Engineer: How does an antibody grip a surface where glutamates crowd among arginines, a lysine and small hydrophobic residues? The target is a bacterial 8-oxo-dGTP diphosphatase.

Target sequence: MSENRLDFIPLLRSDTLQVVACVIERDGEFLITKRLKTSHLGHCWEFPGGKLEAGESLATCAIRECREEIAVEVKPLRLLQEVFHAYPEKNVQLYFVLCELVSGTPQAVECADWRWVQPAQLSHYEFPEADKGIIESLRRTL

Starting Fv: VH: EVQLVESGGGLVQPGGSLRLSCAASGFDISSYSLHWVRKAPGKGLEWVARIRSSKDVRRYADSVKGRFTISADTSKNTAYLQMNSLRAEDTAVYYCSRYDYTENYVKEYWGQGTLVTVSS VL: DIQMTQSPSSLSASVGDRVTITCRASQDIGNFLAWYQEKPGKAPKLLIYSADNLQSGVPSRFSGSRSGTDFTLTISSLQPEDFATYYCQQQYGKIYTFGQGTKVEIK

Predicted starting complex, target first:
């Protein structure tokens, strides 16, 4: 059931960005990345990902972004969470996609740093507000 | 329809400069990696450079590092390769390319190439 | 930098022959290896991605395999249109690298 949502192709609209965030799991740990450009927060972490393009499914975007940003090949498994944010000029629709690591050791290709983190240790890292829901969910290991 | 069109090639003396353009249509270049690949006469393929504007990423082969600069103008949907301190071994057809891995295949796009000749 | 050692540099073969081309990576690159076909005056054409996946529209006589850092392109029954130069390319990390190429010529 949830697996069929990975073939979902969001309709692109001028007022809403569609973004995939990849929750990559290996041996009970999750991969997080640090932004390439330093924010004023200085230590903000995130999940690998990026903007969907026209005709791109959630699965395709996840595969493309993981390869481009951190040089890993993933198998998208299911959609974990959707988060919507309304901003003055543009809305953002986030899709958190659970992915299995298939191949590759992470490389900081398009990020400043990366970590494999156990669920309990996710609270040690600072994430954007939009990621709070998924972080809490992953720490509970539902 | 996705298209990539290279331009700016020509004849130049060693030590000179050229700027190549890769005009993209059918997609927003800011979100995708664009690559420059060259094929020298009688030699193999060589990957030259890569840019992904949305991530502020630029990467270069060692053979061109310090001499070539890759850039993009997202308002014109065009990537550029500024080539300085040109050498005879830089003579090649330069291709702009984009490819995207999907679950079941690769979406692969190439331009037609533009010839750069570095000759004294 | 990751070096790709491709062999042979050239070979002669007849239509119908089985052709094998190899690349060795200087370090572990996972499955981040592509095989390209190049013909004079044309852009390179992707044949195999992620070491062993056949690209859409490429004939099934082409296949790829991996054993550790060794990668192989196989053409099971060579056809007239397959006389070309073949390259492996590692796509791991920040810097991509082609092998030196293998020219497949008519015997």
């Amino acid at each position: 059931m949830s697996e069929n949502r990975l073939d979902f192709i969001p309709l692109l609209r001028s007022d809403t960005l569609q973004v995939v965030a990849c929750v990559i799991e290996r041996d009970g740990e999750f991969l997080i990345t640090k932004r390439l450009k330093t924010s004023h927060l200085g230590h903000c972490w995130e999940f690998p990902g990026g903007k969907l393009e026209a005709g791109e499914s959630l699965a395709t975007c996840a595969i493309r972004e993981c390869r481009e940003e951190i040089a890993v090949e993933v198998k998208p498994l299911r959609l974990l969470q959707e988060v919507f944010h309304a901003y003055p000029e543009k809305n953002v629709q986030l899709y958190f996609v659970l992915c299995e690591l298939v191949s590759g050791t992470p490389q900081a290709v398009e990020c400043a740093d990366w970590r494999w983190v156990q669920p309990a240790q996710l609270s040690h890292y600072e994430f954007p507000e939009a990621d709070k829901g998924i972080i809490e969910s992953l720490r509970r290991t539902l | 329809e996705v298209q990539l069109v290279e331009s700016g090639g020509g004849l130049v003396q060693p030590g000179g400069s050229l700027r190549l353009s890769c005009a993209a249509s059918g997609f927003d270049i800011s979100s995708y990696s664009l690559h420059w690949v060259r094929k020298a006469p009688g030699k193999g393929l060589e990957w030259v450079a890569r840019i992904r504007s949305s991530k502020d990423v630029r990467r270069y082969a060692d053979s061109v590092k310090g001499r070539f600069t890759i850039s993009a103008d997202t308002s014109k949907n065009t990537a550029y390769l500024q080539m300085n301190s040109l050498r005879a071994e830089d003579t090649a057809v330069y291709y702009c390319s984009r490819y995207d891995y999907t679950e079941n295949y690769v979406k692969e796009y190439w331009g037609q190439g533009t010839l750069v000749t570095v000759s004294s | 930098d990751i070096q790709m050692t491709q062999s042979p540099s050239s070979l002669s073969a007849s239509v119908g022959d089985r052709v094998t081309i190899t690349c060795r990576a200087s370090q572990d690159i996972g499955n981040f290896l592509a095989w390209y076909q190049e013909k004079p005056g044309k852009a390179p054409k992707l044949l195999i991605y992620s070491a062993d996946n056949l690209q859409s529209g490429v004939p099934s006589r082409f296949s790829g395999s991996r054993s550790g850092t060794d990668f192989t392109l196989t053409i099971s029954s060579l056809q007239p249109e397959d006389f070309a130069t073949y390259y492996c390319q590692q796509q791991y990390g920040k810097i991509y690298t082609f092998g030196q190429g293998t020219k497949v010529e008519i015997k």

Analyst: It has to pair charges while fitting the surface between them. Every structure and binding effect here is computed, and none is measured. Numbering runs sequentially along each chain; H: and L: mark the antibody's heavy and light chains, and unprefixed residues are the target's. Each mutant is compared with the incumbent, the best design so far.

Engineer: H:Tyr32 rests against Glu53 and Arg64, while L:Phe32 covers Arg67, Ala71, Val72, Glu73, Ser103 and Gly104. Give me a call on H:Y32F/L:F32L: keep, cut or indifferent?

Analyst: Indifferent; predicted binding is flat, so the incumbent stays. H:Phe32 holds the same neighbors, suggesting the hydroxyl is dispensable. L:Leu32 retains only Ala71, surprisingly at no evident cost.

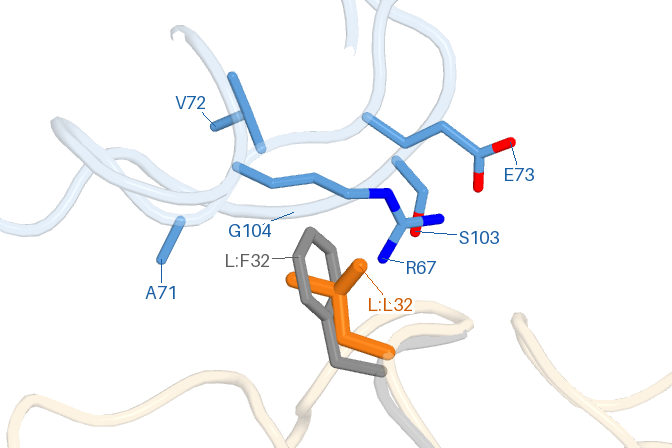
L:F32L beside Arg67, Ala71 and Glu73, with the old side chain gray, the new one orange and target residues blue. The close-ups each come from a single predicted structure, whose polar contacts are dashed; some don't hold up in repeat predictions, and the text doesn't count them.

Engineer: At those same positions, would H:Y32F/L:F32I make binding worse or better?

Analyst: Worse, the model says. L:Ile32 only grazes the patch, H:Phe32 loses Arg64, and L:Tyr92 loses its hydrogen bond to Gln107. With the heavy-chain mutation unchanged, isoleucine's branching near the backbone probably fits less well than leucine's shape.

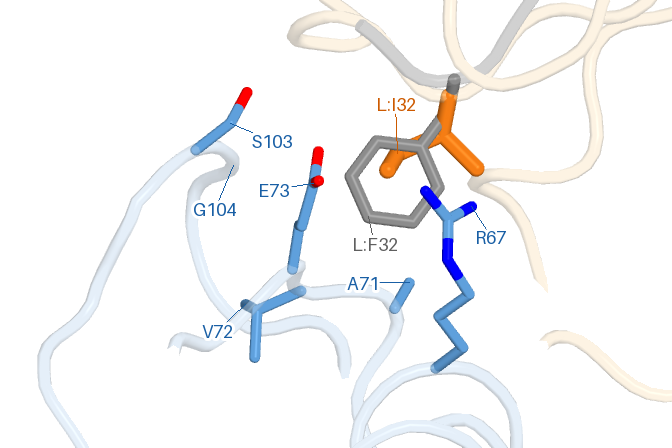
L:F32I near Arg67, Ala71 and Glu73.

Engineer: L:F32Y/L:K94L changes that same phenylalanine and a lysine lying against Val109. Stronger or weaker?

Analyst: Much weaker in prediction, with no reliable binding pose. The added hydroxyl might crowd the patch, but neither mutation can be singled out.

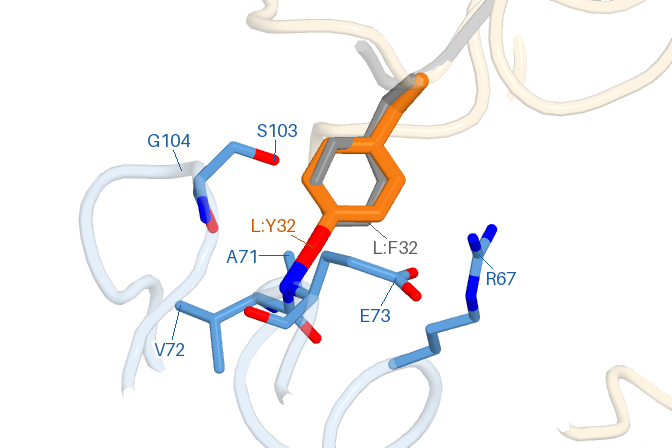
L:F32Y with Arg67, Val72, Ser103 and Gly104.

Engineer: H:Arg50 forms salt bridges with Glu68 and Glu110, and L:Asn31 hydrogen-bonds through its backbone to Ser103. How does H:R50I/L:N31L fare?

Analyst: It is predicted to fare worse. H:Ile50 makes no lasting contact, and L:Leu31 merely leans on Ser103. H:Arg52 picks up Glu68, but H:Ser31 and H:Ser33 lose hydrogen bonds. Removing a cation beside the glutamates plausibly contributes.

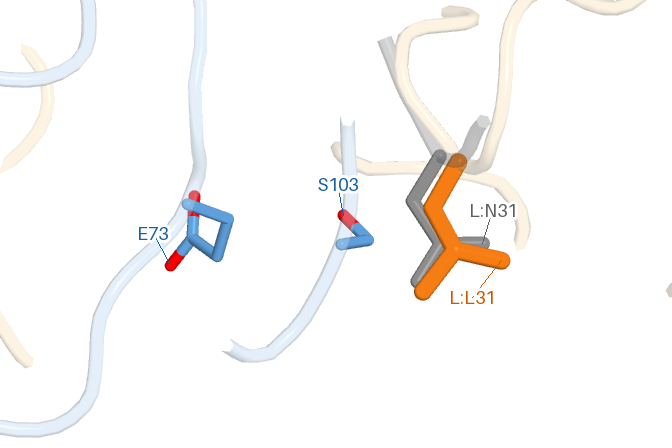
L:N31L beside Glu73 and Ser103.

Engineer: H:Asp28 pairs with Lys51, and H:Ser31 hydrogen-bonds to Lys51 and Glu53. Does H:D28S/H:S31T raise, lower or preserve binding?

Analyst: It raises predicted binding and becomes the incumbent. The Lys51 salt bridge goes, H:Ser28 brushes Glu53, and H:Thr31 still bonds to and packs against Glu53. No new contact explains the gain, though removing an acid near Glu53 may ease repulsion.

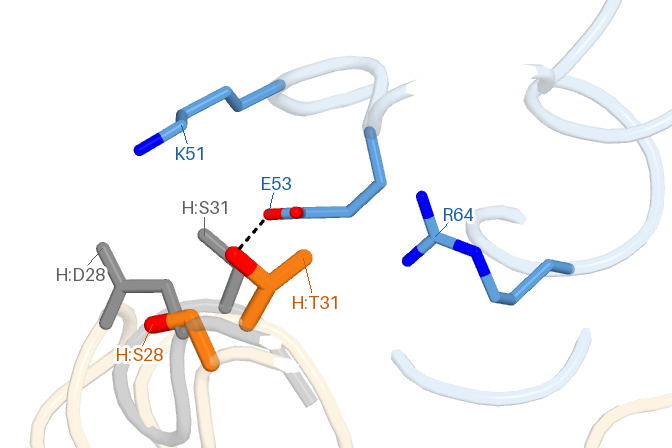
H:D28S and H:S31T near Lys51, Glu53 and Arg64.

Engineer: H:Ser33 hydrogen-bonds to Glu68, and H:Glu103 lies against Ile63, near the like-charged Asp7. Is H:S33A/H:E103D likely to hurt?

Analyst: No, the modelled interaction stays about the same, and neither mutation is kept. H:Ala33 gives up the hydrogen bond, while the shorter H:Asp103 retains Ile63 without approaching Asp7. A small loss and a small relief may cancel.

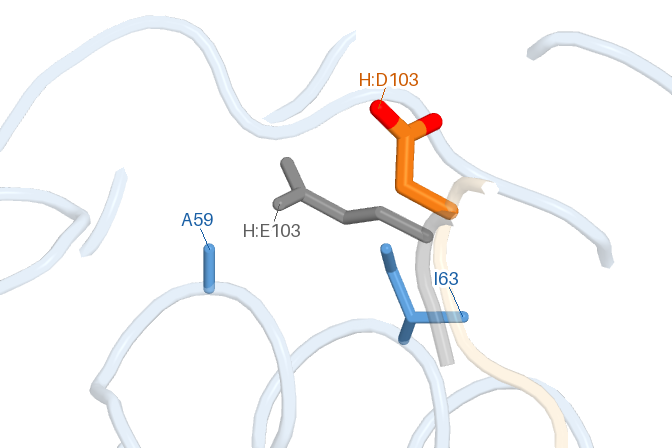
H:E103D beside Ala59 and Ile63.

Engineer: H:Arg52 bridges Glu65 and Glu110 and rests on Glu68, close to Arg64. H:Arg58 has no steady target contact. Your call on H:R52K/H:R58Q?

Analyst: Keep; computed binding improves, making this the incumbent. H:Lys52 pairs with Glu65, Glu68 and Glu110, although H:Arg50 surrenders its Glu68 bridge. H:Lys55 gains a bridge to Glu110, and the H:Thr31 backbone bonds to Arg64. Lysine's compact charged tip may suit the cluster, but H:Gln58, still out of contact, could help indirectly.

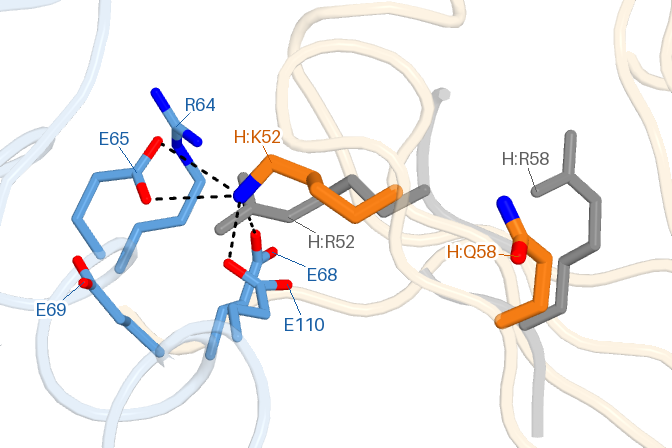
H:R52K and H:R58Q, shown with Arg64, Glu65, Glu68 and Glu110.

Engineer: H:Phe27 skims Glu53, and H:Arg50 now only brushes Glu68, Val109 and Glu110. Would H:F27G/H:R50P make binding worse or better?

Analyst: Far worse, by prediction. Neither replacement holds the target, and H:Lys55 loses its Glu65 and Glu110 bridges. Glycine removes a ring that usually supports the loop, and proline constrains the backbone, so the damage may be structural.

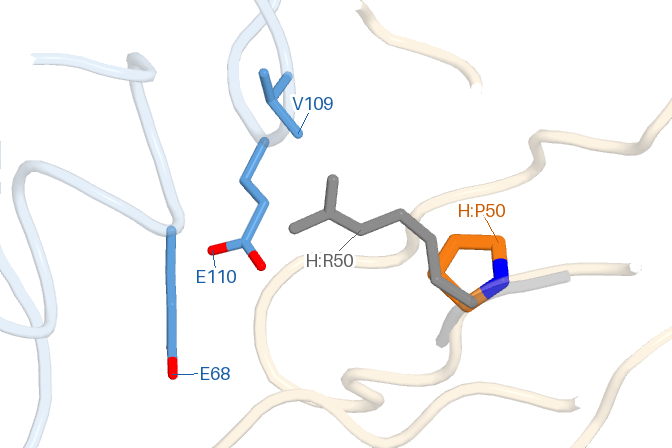
H:R50P near Glu68, Val109 and Glu110.

Engineer: L:Asn31 hydrogen-bonds to Ser103, and L:Gly93 grazes Val109. Is L:N31D/L:G93S stronger or weaker?

Analyst: Weaker, as modelled. L:Asp31 lets go of Ser103, while L:Ser93 adds nothing at Val109. Aspartate lacks asparagine's hydrogen-bond donor, and nearby Glu73 may repel it.

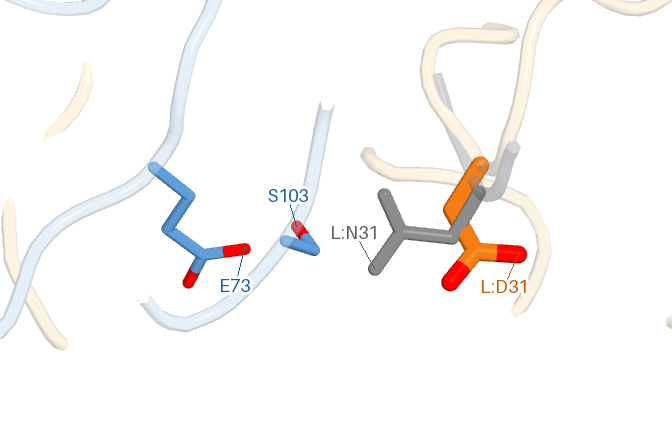
L:N31D near Glu73 and Ser103.

Engineer: H:Thr31 packs against Lys51 and Glu53 and hydrogen-bonds to Glu53 and Arg64. H:Arg50 still sits at the edge of the glutamates. How does H:T31V/H:R50D compare?

Analyst: The prediction is worse. H:Val31 keeps the packing but loses the hydrogen bonds, H:Asp50 finds no partner, and H:Arg59 loses its bond to the Val109 backbone. Both the missing hydroxyl and an acid facing acids could contribute.

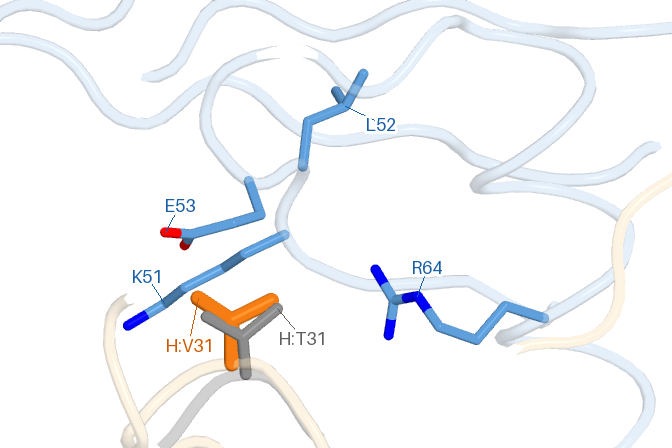
H:T31V among Lys51, Glu53 and Arg64.

Engineer: In the third heavy-chain loop, H:Asp100 lies against Arg64 and H:Tyr101 against Arg67. What does H:D100E/H:Y101R do to binding?

Analyst: It lowers predicted binding. H:Arg101 gains a salt bridge to Glu73 but sits beside Arg67, and H:Glu100 approaches Glu56. L:Ser50 also loses its hydrogen bond to Arg67. The repulsions probably outweigh the new pair.

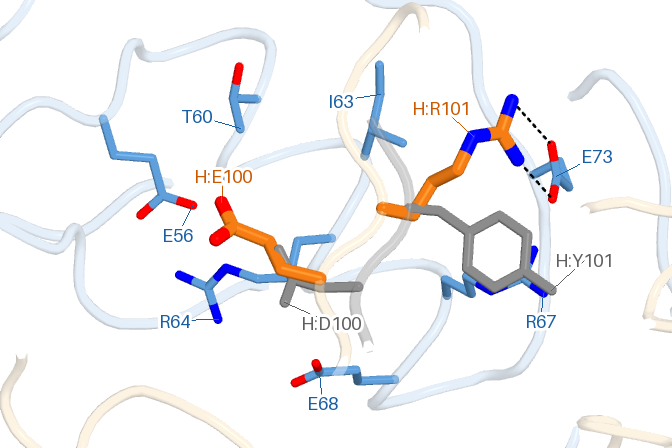
H:D100E and H:Y101R among Glu56, Arg64, Arg67 and Glu73.

Engineer: H:Lys52 engages Glu65, Glu68 and Glu110, and H:Glu103 rests on Ile63. Is H:K52F/H:E103M likely to hurt?

Analyst: Yes, severely in the prediction, which yields no trustworthy pose. A bulky neutral ring cannot replace those salt bridges, a likely cause, though the methionine may share the blame.

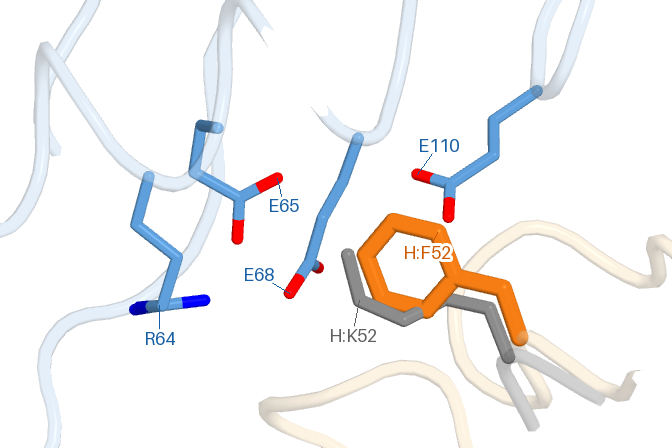
H:K52F laid onto the earlier design's pose, with Arg64, Glu65, Glu68 and Glu110.

Engineer: H:Tyr32 contacts Glu53 and Arg64, while L:Tyr92 hydrogen-bonds to the Thr105 backbone and to Gln107. Keep, cut or indifferent on H:Y32K/L:Y92N?

Analyst: Indifferent; expected binding is level, so the incumbent stands. H:Lys32 keeps the packing and pairs with Glu56, but brings its charge close to Arg64. L:Asn92 retains only the Gln107 hydrogen bond. Gains and losses seem to balance.

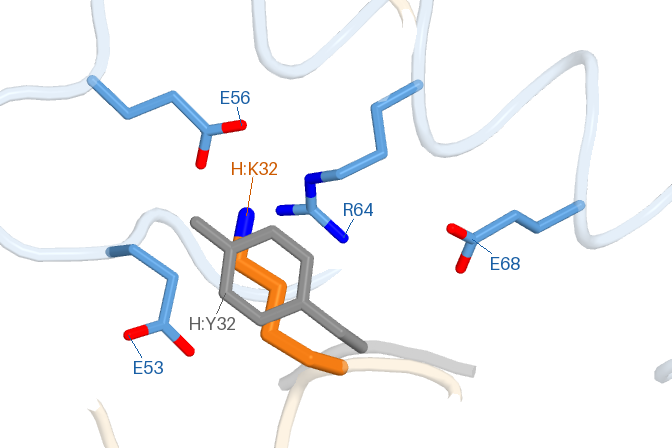
H:Y32K among Glu53, Glu56 and Arg64.

Engineer: H:Val57 packs against Glu110, and L:Gly93 just reaches Val109. Would H:V57L/L:G93I be worse or better?

Analyst: Much worse, as computed. H:Leu57 keeps Glu110 and L:Ile93 adds packing on Gln107 and Val109, yet H:Lys55 loses its bridges to Glu65 and Glu110, and H:Thr31 its bond to Arg64. Extra bulk may shift the antibody away from its polar partners.

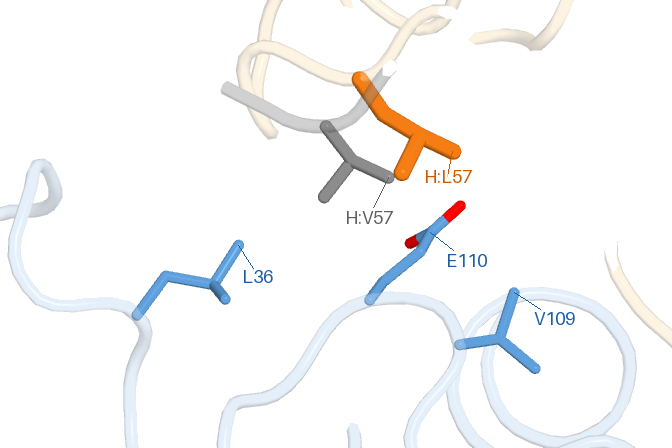
H:V57L beside Leu36, Val109 and Glu110.

Engineer: H:Ser33 now only skims Glu68 and Glu110, and L:Gly30 has no lasting contact. Is H:S33A/L:G30S stronger or weaker?

Analyst: Stronger in prediction, so it becomes the incumbent. L:Ser30 hydrogen-bonds to the Gly104 backbone, while H:Ala33 makes the same faint contacts as serine. The new bond is the likelier cause, though neither mutation appears alone.

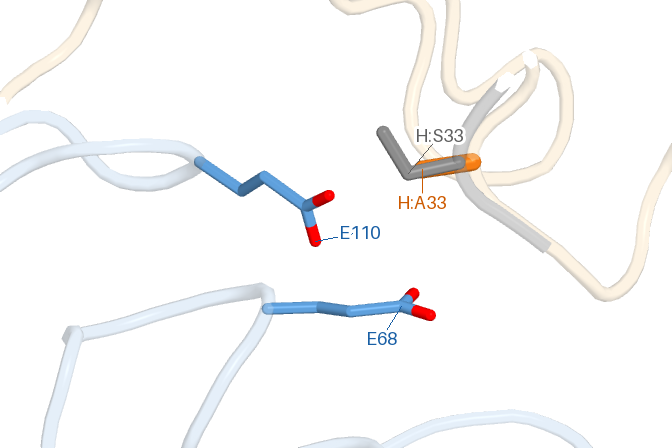
H:S33A near Glu68 and Glu110.

Engineer: In this incumbent, H:Arg50 bridges to Glu110 and H:Glu103 brushes Ile63. How does H:R50Q/H:E103M fare?

Analyst: Far worse, according to the model. H:Gln50 loses the target, and neither H:Met103 packing on Ile63 nor added light-chain contacts make up for it. The lost charge is a reasonable suspect, but H:E103M also features in the earlier collapse.

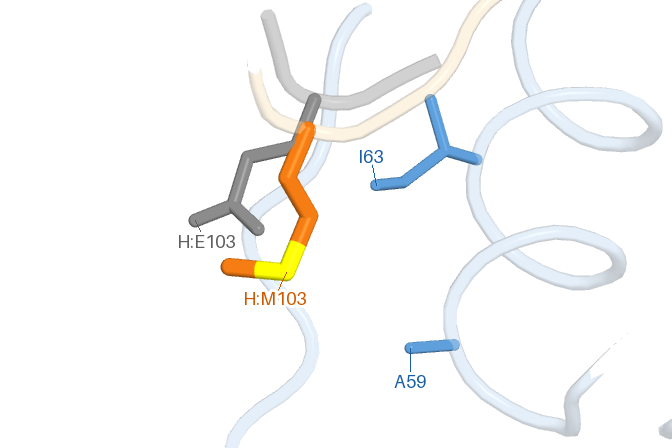
H:E103M beside Ala59 and Ile63.

Engineer: L:Phe32 covers Arg67, Ala71 and Val72, and L:Ser50 hydrogen-bonds to Arg67. Does L:F32L/L:S50D raise, lower or preserve binding?

Analyst: It lowers computed binding. L:Leu32 again holds only Ala71, and L:Asp50 pairs with Arg67 but approaches Glu73. Since leucine is tolerated in an earlier mutant, that repulsion is suspect, although the background differs.

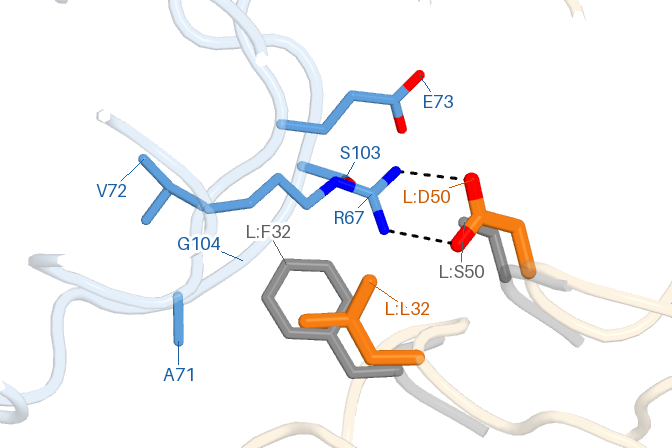
L:F32L and L:S50D around Arg67, Ala71, Val72 and Glu73.

Engineer: Which design comes out best overall?

Analyst: The one carrying H:D28S/H:S31T/H:S33A/H:R52K/H:R58Q/L:G30S. It is predicted to bind far better than the start, with a confidently modelled interface.

Final Fv: VH: EVQLVESGGGLVQPGGSLRLSCAASGFSISTYALHWVRKAPGKGLEWVARIKSSKDVQRYADSVKGRFTISADTSKNTAYLQMNSLRAEDTAVYYCSRYDYTENYVKEYWGQGTLVTVSS VL: DIQMTQSPSSLSASVGDRVTITCRASQDISNFLAWYQEKPGKAPKLLIYSADNLQSGVPSRFSGSRSGTDFTLTISSLQPEDFATYYCQQQYGKIYTFGQGTKVEIK

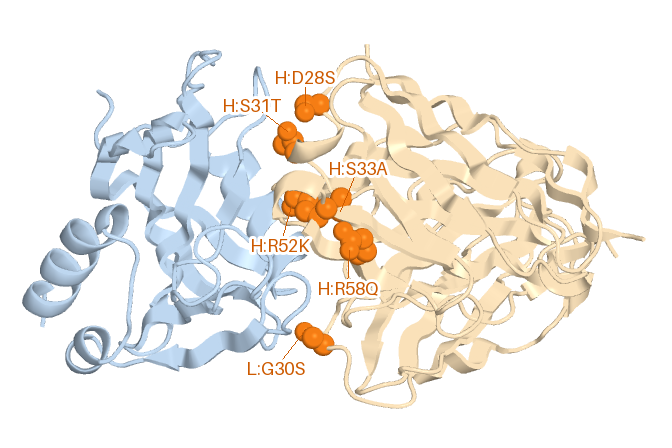
The final complex, with the target pale blue, the binder pale orange and side chains that differ from the start as orange spheres.

Engineer: What does this target want from a binder?

Analyst: The predictions favor cations facing its glutamate cluster: H:Lys52 and H:Lys55 among Glu65, Glu68, Glu69 and Glu110, with H:Arg50 alongside. Every mutant replacing H:Arg50 is predicted to bind worse, though each carries another mutation.

Around that core, they favor neutral hydrogen-bonding side chains: H:Thr31 at Glu53, L:Ser30 at Gly104, L:Asn31 at Ser103, L:Ser50 at Arg67 and L:Tyr92 at Thr105 and Gln107. H:Tyr101 and L:Phe32 supply flat rings against Arg67, while H:Tyr32 appears more adaptable.

They disfavor isoleucine at L:Phe32 and, judging from paired mutations, extra bulk at H:Val57 and L:Gly93, methionine at H:Glu103, and backbone-disrupting glycine or proline. Be wary of new salt bridges that also bring like charges together: around Arg64 and Arg67, no mutant introducing a new charge this way improves predicted binding.